The target was a bacterial Smr domain-containing protein: MPKPWKKKQRENDDASAPRTLHTERIVDELDLHGLTGDEAERRLELFLDRIAASDPGGVVRVITGRGAGSATGPVIQPLVREALTGWLRDRVADWAVDVGGGAYLVRVKG

The starting binder was a nanobody of 112 residues: EVQLVESGGGLVQAGGSLRLSCVASGITVSSSFLAWYRQPPGNERDWVATIFGSRIHYADSVKGRFTVSRDNAKNTLYLQMNSLEPEDTATYYCWDPRNGIWGQGTLVTVSS

Predicted complex (target, then binder):
């Protein structure tokens, strides 16, 4: 039953955005597939901070891969999801799984 | 099979402390990607802390009051909660994002 970040609860912030993330222009892209978890976290944080400065409110693509080929199971995909809902959540206005499942679309807060 | 079992919840007065345990089986806590979440009564789950390798991240609302640690000999993840406030009242869950496994939760009630 519990899906801790599935649904937004902030009613006031949704009033201005009629379009879904999938229809928005992608202002930049970060490819994290194949990286170690430590490197992925470092690069993700730097990337989101850079976009917040250069293109506040911009939508970016974060490529994770699906992780199906990892001997120990996927790391990058769940790591990024946890960051978007957890420790980087204050940098994130909205996010969604990209078509095909190997990336996330992220609206960066201004 | 991965299992996570939380314990250590209870009733505590505001300003008090409590240590929660998450005993893991089927994974090794020292090398695992794990998190603590909490669900206040009548609300959705909210992120508390994440540990990945040597990195630990905390929600701003608990930073400086809560500490995550591991005991590798017991294969256990801890959440030390200090300076507790009534707003910390919740069921606390251990979460394994890689395997998609939640523990059963342990209730913490902080009275004023």

The site was a largely helical face of the target. It offered a nonpolar patch at Val75, Pro78 and Leu79, the aromatic ring of Trp87, the acidic Asp38, Glu41, Glu82 and Asp90, and the basic Arg81 and Arg89. The nanobody met it with all three CDR loops and part of its framework. Residues are numbered sequentially along each chain, not by an antibody scheme.

All structures here were predicted, and each effect came from comparing computed interfaces, not from measurement. Every mutant was built on the best design so far, the incumbent, and judged against it.

## Mutant 1: A35G

This swap removed the methyl group of the binder's Ala35, a CDR1 residue that only grazed the target's Glu82. Predicted affinity decreased sharply. Gly35 had no steady contact with the target, but so faint a loss hardly explained the result. Glycine may have loosened the backbone or left a cavity beneath neighboring side chains.

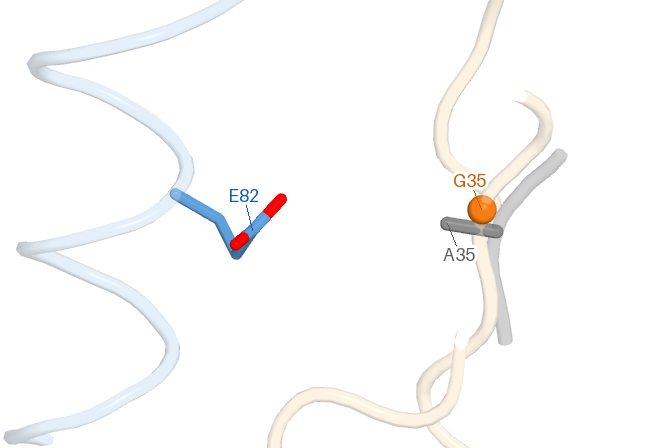
The A35G swap near Glu82, with the old side chain in gray, the new one in orange and target residues in blue. Here and below, any dashes link polar atoms that lie close in one sampled model; the description keeps to bonds found in a majority of the models.

## Mutant 2: F33K

Lysine replaced Phe33 in CDR1, whose ring lay against the target's Pro78, Leu79 and Glu82. The mutant was expected to be a much weaker binder, and the model could not place it with confidence. Although Glu82 offered a possible partner for lysine, the rest of this patch was nonpolar, and burying a charge there was probably costly.

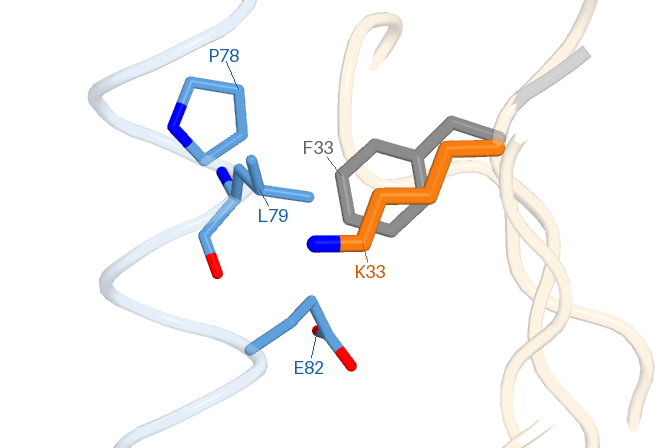
F33K laid onto the incumbent's pose, with target residues Pro78, Leu79 and Glu82.

## Mutant 3: R98D

Arg98 in CDR3 hydrogen-bonded to the target's Thr72 and to the backbone from Thr72 to Pro74, and also rested against Thr72 and Pro78. With aspartate in its place, the design came out far behind in the prediction. Asp98 merely brushed the target's Pro74, Val75 and Pro78. Arginine has reach and can donate hydrogen bonds to backbone carbonyls, and a short carboxylate likely failed on both counts.

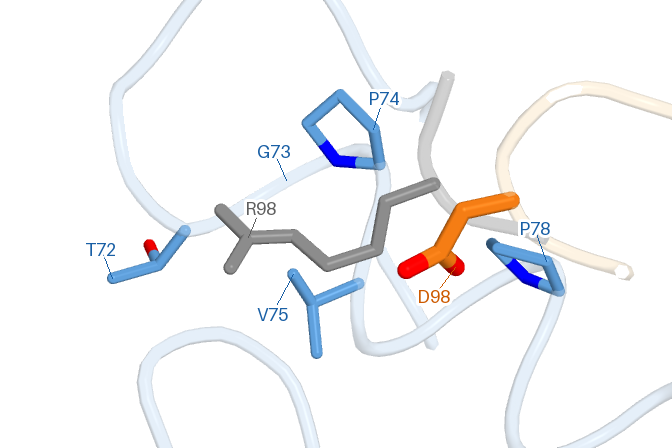
R98D beside target residues Thr72, Gly73, Pro74, Val75 and Pro78.

## Mutant 4: P97D

Aspartate was next placed at Pro97, a CDR3 residue that sat against the target's Glu82. Predicted binding was greatly reduced, and no reliable pose emerged. The swap probably brought two negative charges together while removing the ring that restrained the loop.

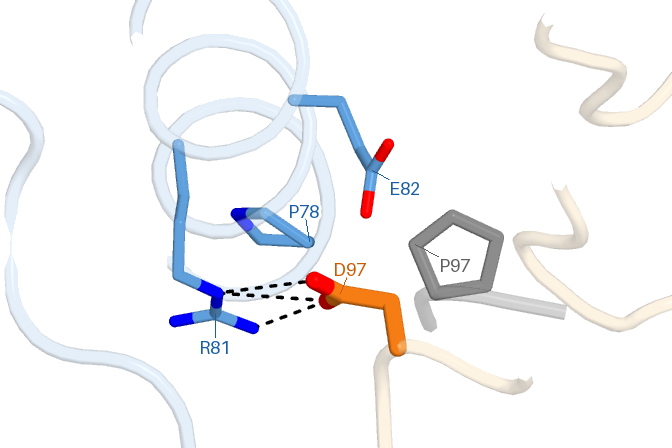
P97D with target residues Pro78, Arg81 and Glu82.

## Mutant 5: F52Y

This swap added a hydroxyl to Phe52 in CDR2, which contacted the target's Gly37, Val75 and Leu79. Predicted binding was essentially unchanged. Tyr52 touched the same residues and formed no hydrogen bond to the target, so the hydroxyl seemed to be tolerated without contributing. The starting design remained the incumbent.

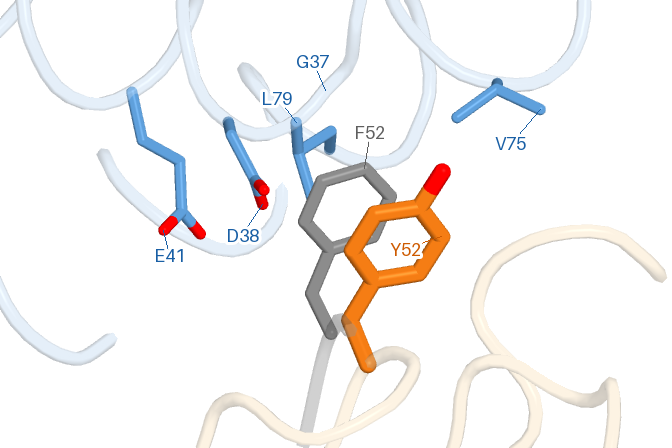
F52Y among target residues Gly37, Asp38, Glu41, Val75 and Leu79.

## Mutant 6: G100M

Methionine replaced Gly100, a CDR3 residue with no steady target contact. Predicted affinity increased, and this mutant became the incumbent. Met100 itself only skimmed the target's Arg81, but the backbone of the binder's Pro97 now hydrogen-bonded to that arginine, and the binder's Arg55 packed against the target's Glu41. The benefit may have been indirect, with methionine settling CDR3 into a more favorable shape.

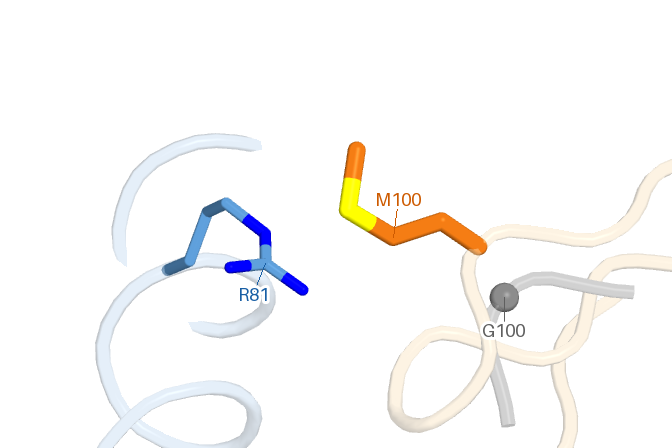
G100M next to the target's Arg81.

## Mutant 7: H57N

His57 in CDR2, which hydrogen-bonded to the target's Glu41 and leaned on Trp87, was changed to asparagine. The result was expected to be a weaker binder than the incumbent. Asn57 kept both interactions, so the contacts alone did not account for the drop. Histidine's ring may simply have fitted this space better than an amide did.

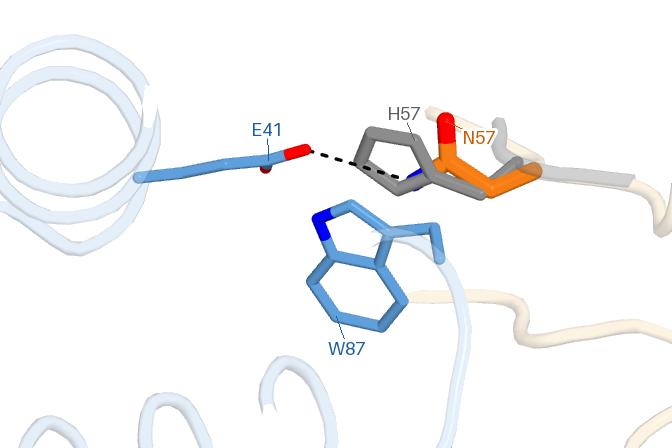
H57N with target residues Glu41 and Trp87.

## Mutant 8: H57A and P97D

Two swaps came together here. Alanine replaced the binder's His57, the partner of the target's Glu41 and Trp87, and aspartate replaced Pro97, which touched the target's Glu82 and bonded to Arg81 through its backbone. The pair fell far behind in the prediction, with no trustworthy pose. P97D had been similarly damaging alone and may have been enough, so little could be learned about H57A.

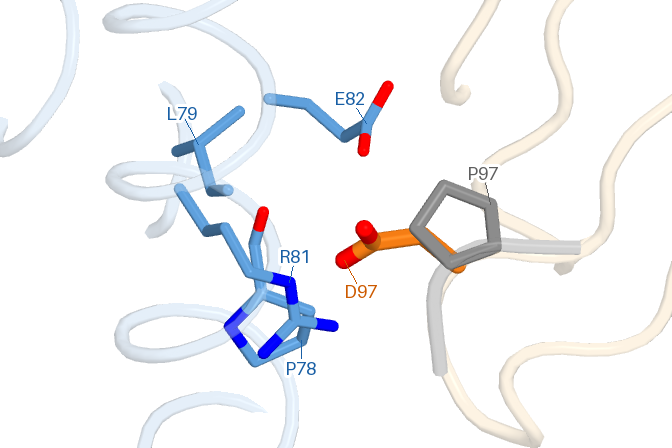
The P97D swap of this mutant laid onto the incumbent's pose, with target residues Pro78, Leu79, Arg81 and Glu82.

## Mutant 9: M100D

Aspartate took the place of the binder's Met100, which lightly touched the target's Arg81. Predicted affinity decreased steeply, even though Asp100 formed a salt bridge with Arg81. Around the target's Glu82, the binder's Trp95 lost its hydrogen bond while Trp47 and Thr50 gained their own. These contacts did not clearly explain the loss. An exposed salt bridge often yields little, and extra negative charge may have been unwelcome on this acid-rich face.

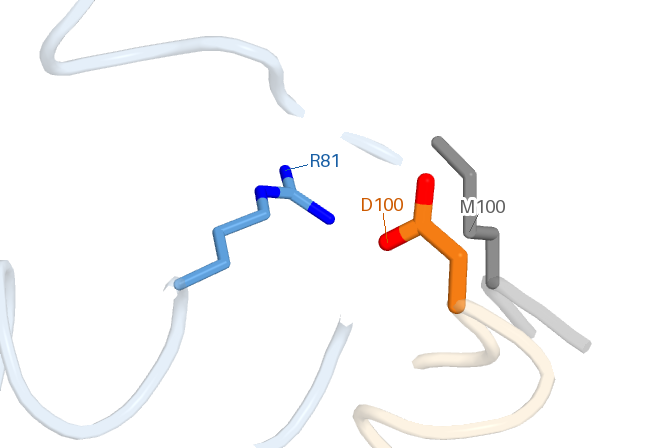
M100D next to the target's Arg81.

## Mutant 10: F33L and W95H

Leucine replaced the binder's Phe33, which lay on the target's Pro78, Leu79 and Glu82, and histidine replaced Trp95 in CDR3, a hydrogen-bond donor to Glu82. This mutant came out ahead in the prediction and became the incumbent, carrying both swaps forward along with G100M.

Leu33 kept the contacts with Pro78 and Leu79, while His95 had only slight contact with Glu82. The binder's Thr50 now packed against Glu82 and hydrogen-bonded to it, and Phe52 lost contact with the target's Gly37. The smaller side chains may have let the surfaces settle together better, but neither swap was tested alone, so neither could be given the credit.

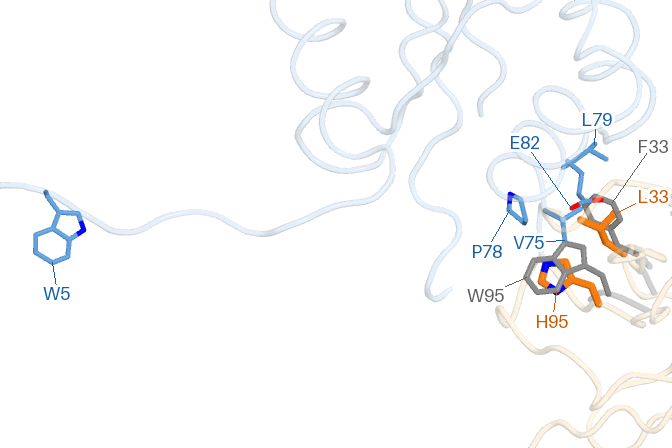
F33L and W95H with target residues Trp5, Val75, Pro78, Leu79 and Glu82.

## Mutant 11: R55Y

In the incumbent, Arg55 of CDR2 lay against the target's Asp38 and Glu41 and formed salt bridges with both. Changing it to tyrosine greatly reduced predicted binding. Tyr55 touched only Asp38, and the binder's Thr50 no longer packed against the target's Glu82. A neutral ring presumably could not stand in for a positive charge at this acidic pair.

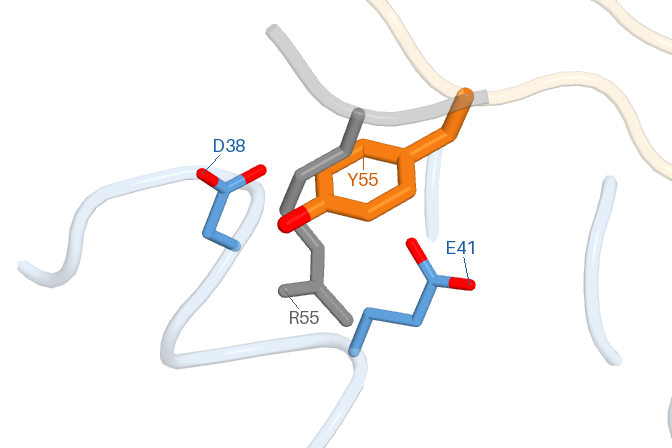
R55Y with target residues Asp38 and Glu41.

## Mutant 12: T50Y

Tyrosine was also tried at Thr50 in CDR2, which hydrogen-bonded to the target's Glu82 and contacted both Glu82 and Trp87. This design was expected to be a far weaker binder.

Tyr50 still touched those residues but hydrogen-bonded to the target's Glu41 instead. The binder's His57 lost its hold on Glu41, and Leu33 came off the target's Pro78. New contacts from the binder's Trp47 to Arg89, and from its Arg98 to Thr72 and Pro74, did not compensate. The large ring probably crowded the center of the interface and displaced its neighbors.

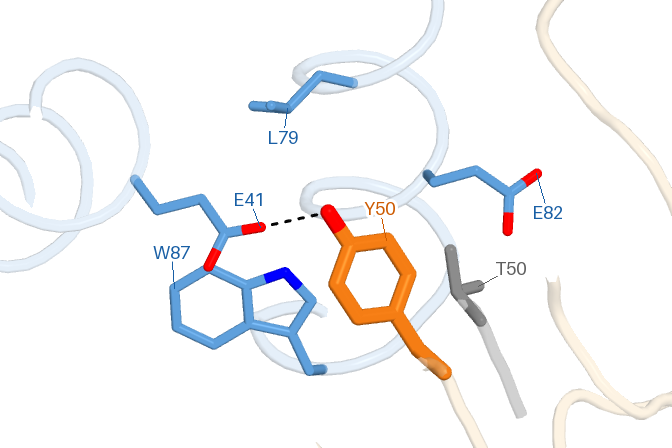
T50Y among target residues Glu41, Leu79, Glu82 and Trp87.

## Mutant 13: R55S and P97L

Serine replaced the binder's Arg55, the salt-bridge partner of the target's Asp38 and Glu41, while leucine replaced Pro97, beside the target's Arg81 and Glu82. Predicted affinity decreased greatly, and the model found no convincing placement. Losing the charge and losing the loop's restraint were both plausible causes, consistent with earlier mutants, but their shares could not be separated.

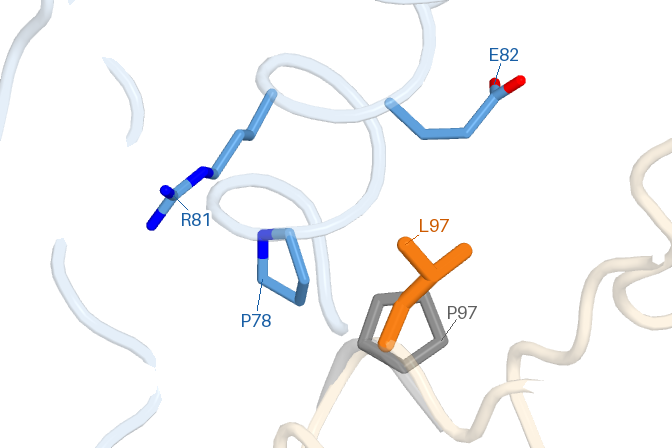
The P97L swap of this mutant with target residues Pro78, Arg81 and Glu82.

## Mutant 14: L33K and A35G

Both swaps lay in CDR1, where Leu33 rested on the target's Pro78 and Leu79, and Ala35 grazed Glu82. The prediction put this mutant far behind the incumbent and left its pose uncertain. Lys33 and Gly35 had each been harmful in the starting design, so a buried charge, a loosened backbone or both may have been responsible.

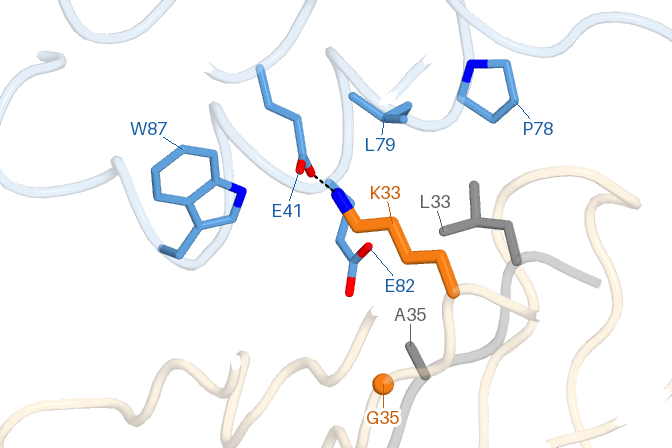
L33K and A35G with target residues Glu41, Pro78, Leu79, Glu82 and Trp87.

## Mutant 15: L33G

This swap removed the side chain of the binder's Leu33, which covered the target's Pro78 and Leu79. Predicted binding was reduced. Gly33 made no lasting contact, although the binder's Phe52 now reached Pro78. Leaving the nonpolar patch partly uncovered seemed to carry a cost, though a smaller one than placing lysine on it.

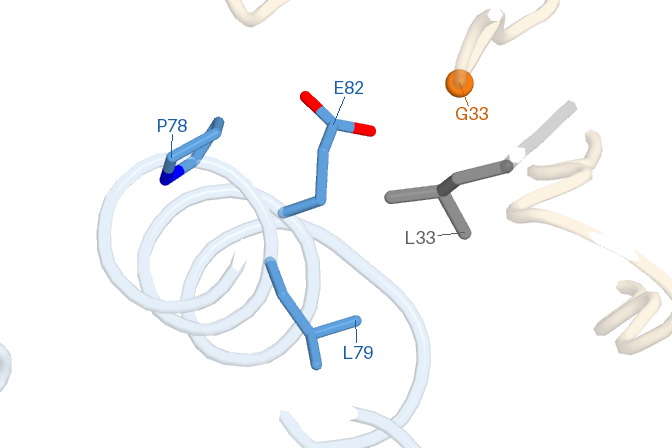
L33G with target residues Pro78, Leu79 and Glu82.

## Mutant 16: H57Y

Tyrosine replaced the binder's His57, which in the incumbent hydrogen-bonded to the target's Glu41 and packed against both Glu41 and Trp87. Predicted affinity decreased. Tyr57 retained the hydrogen bond and the Trp87 contact, but neither it nor the binder's Arg55 packed against Glu41. Since asparagine had also fallen short, histidine's particular size and shape probably mattered beyond its hydrogen bond.

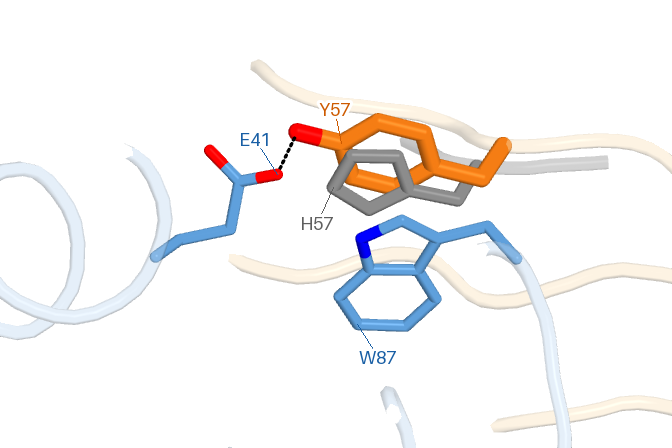
H57Y with target residues Glu41 and Trp87.

## The final design and what the target wants

The best design overall was mutant 10, carrying F33L, W95H and G100M. Its interface was confidently modelled, and it was expected to be a much stronger binder than the starting nanobody.

Its sequence was: EVQLVESGGGLVQAGGSLRLSCVASGITVSSSLLAWYRQPPGNERDWVATIFGSRIHYADSVKGRFTVSRDNAKNTLYLQMNSLEPEDTATYYCHDPRNMIWGQGTLVTVSS

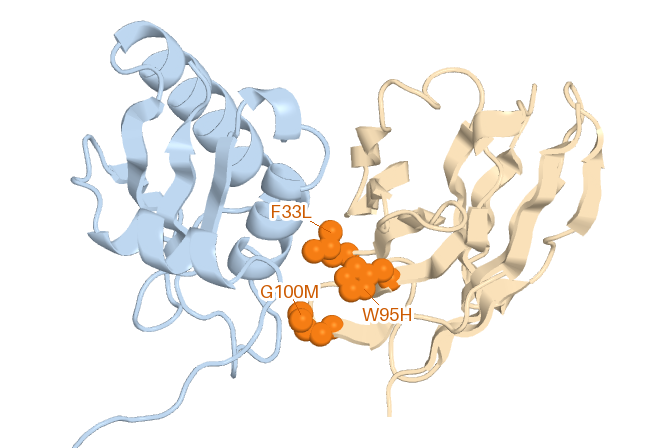
The whole final complex, with the target in pale blue, the binder in pale orange and the side chains that differ from the start as orange spheres.

The predictions favored a nonpolar side chain at binder position 33, covering the target's Pro78 and Leu79, and accepted either phenylalanine or tyrosine at 52, near Val75. At the target's acidic residues, they favored Arg55 for Asp38 and Glu41, His57 between Glu41 and Trp87, and the small hydrogen-bonding Thr50 at Glu82. In CDR3 they favored keeping Pro97 and Arg98, although the latter touched only the target's Val75 in the final model. Methionine was preferred at 100, and His95 was supported only in combination with Leu33.

The framework also contributed, with Tyr37 bonding to the target's Glu82 and Thr85, Asp46 pairing with Arg89, and Trp47 resting on Gly86 and Trp87. None of these was varied, nor was the binder's Asp60, which remained close to the like-charged Asp90 of the target.

The predictions disfavored aspartate at binder positions 97, 98 and 100, lysine at 33, glycine at 33 or 35, a bulky ring at 50, and loss of the positive charge at 55. A new salt bridge or hydrogen bond was not enough by itself, and the favored side chains appeared to be those that suited both their patch of the target and their neighbors in the binder.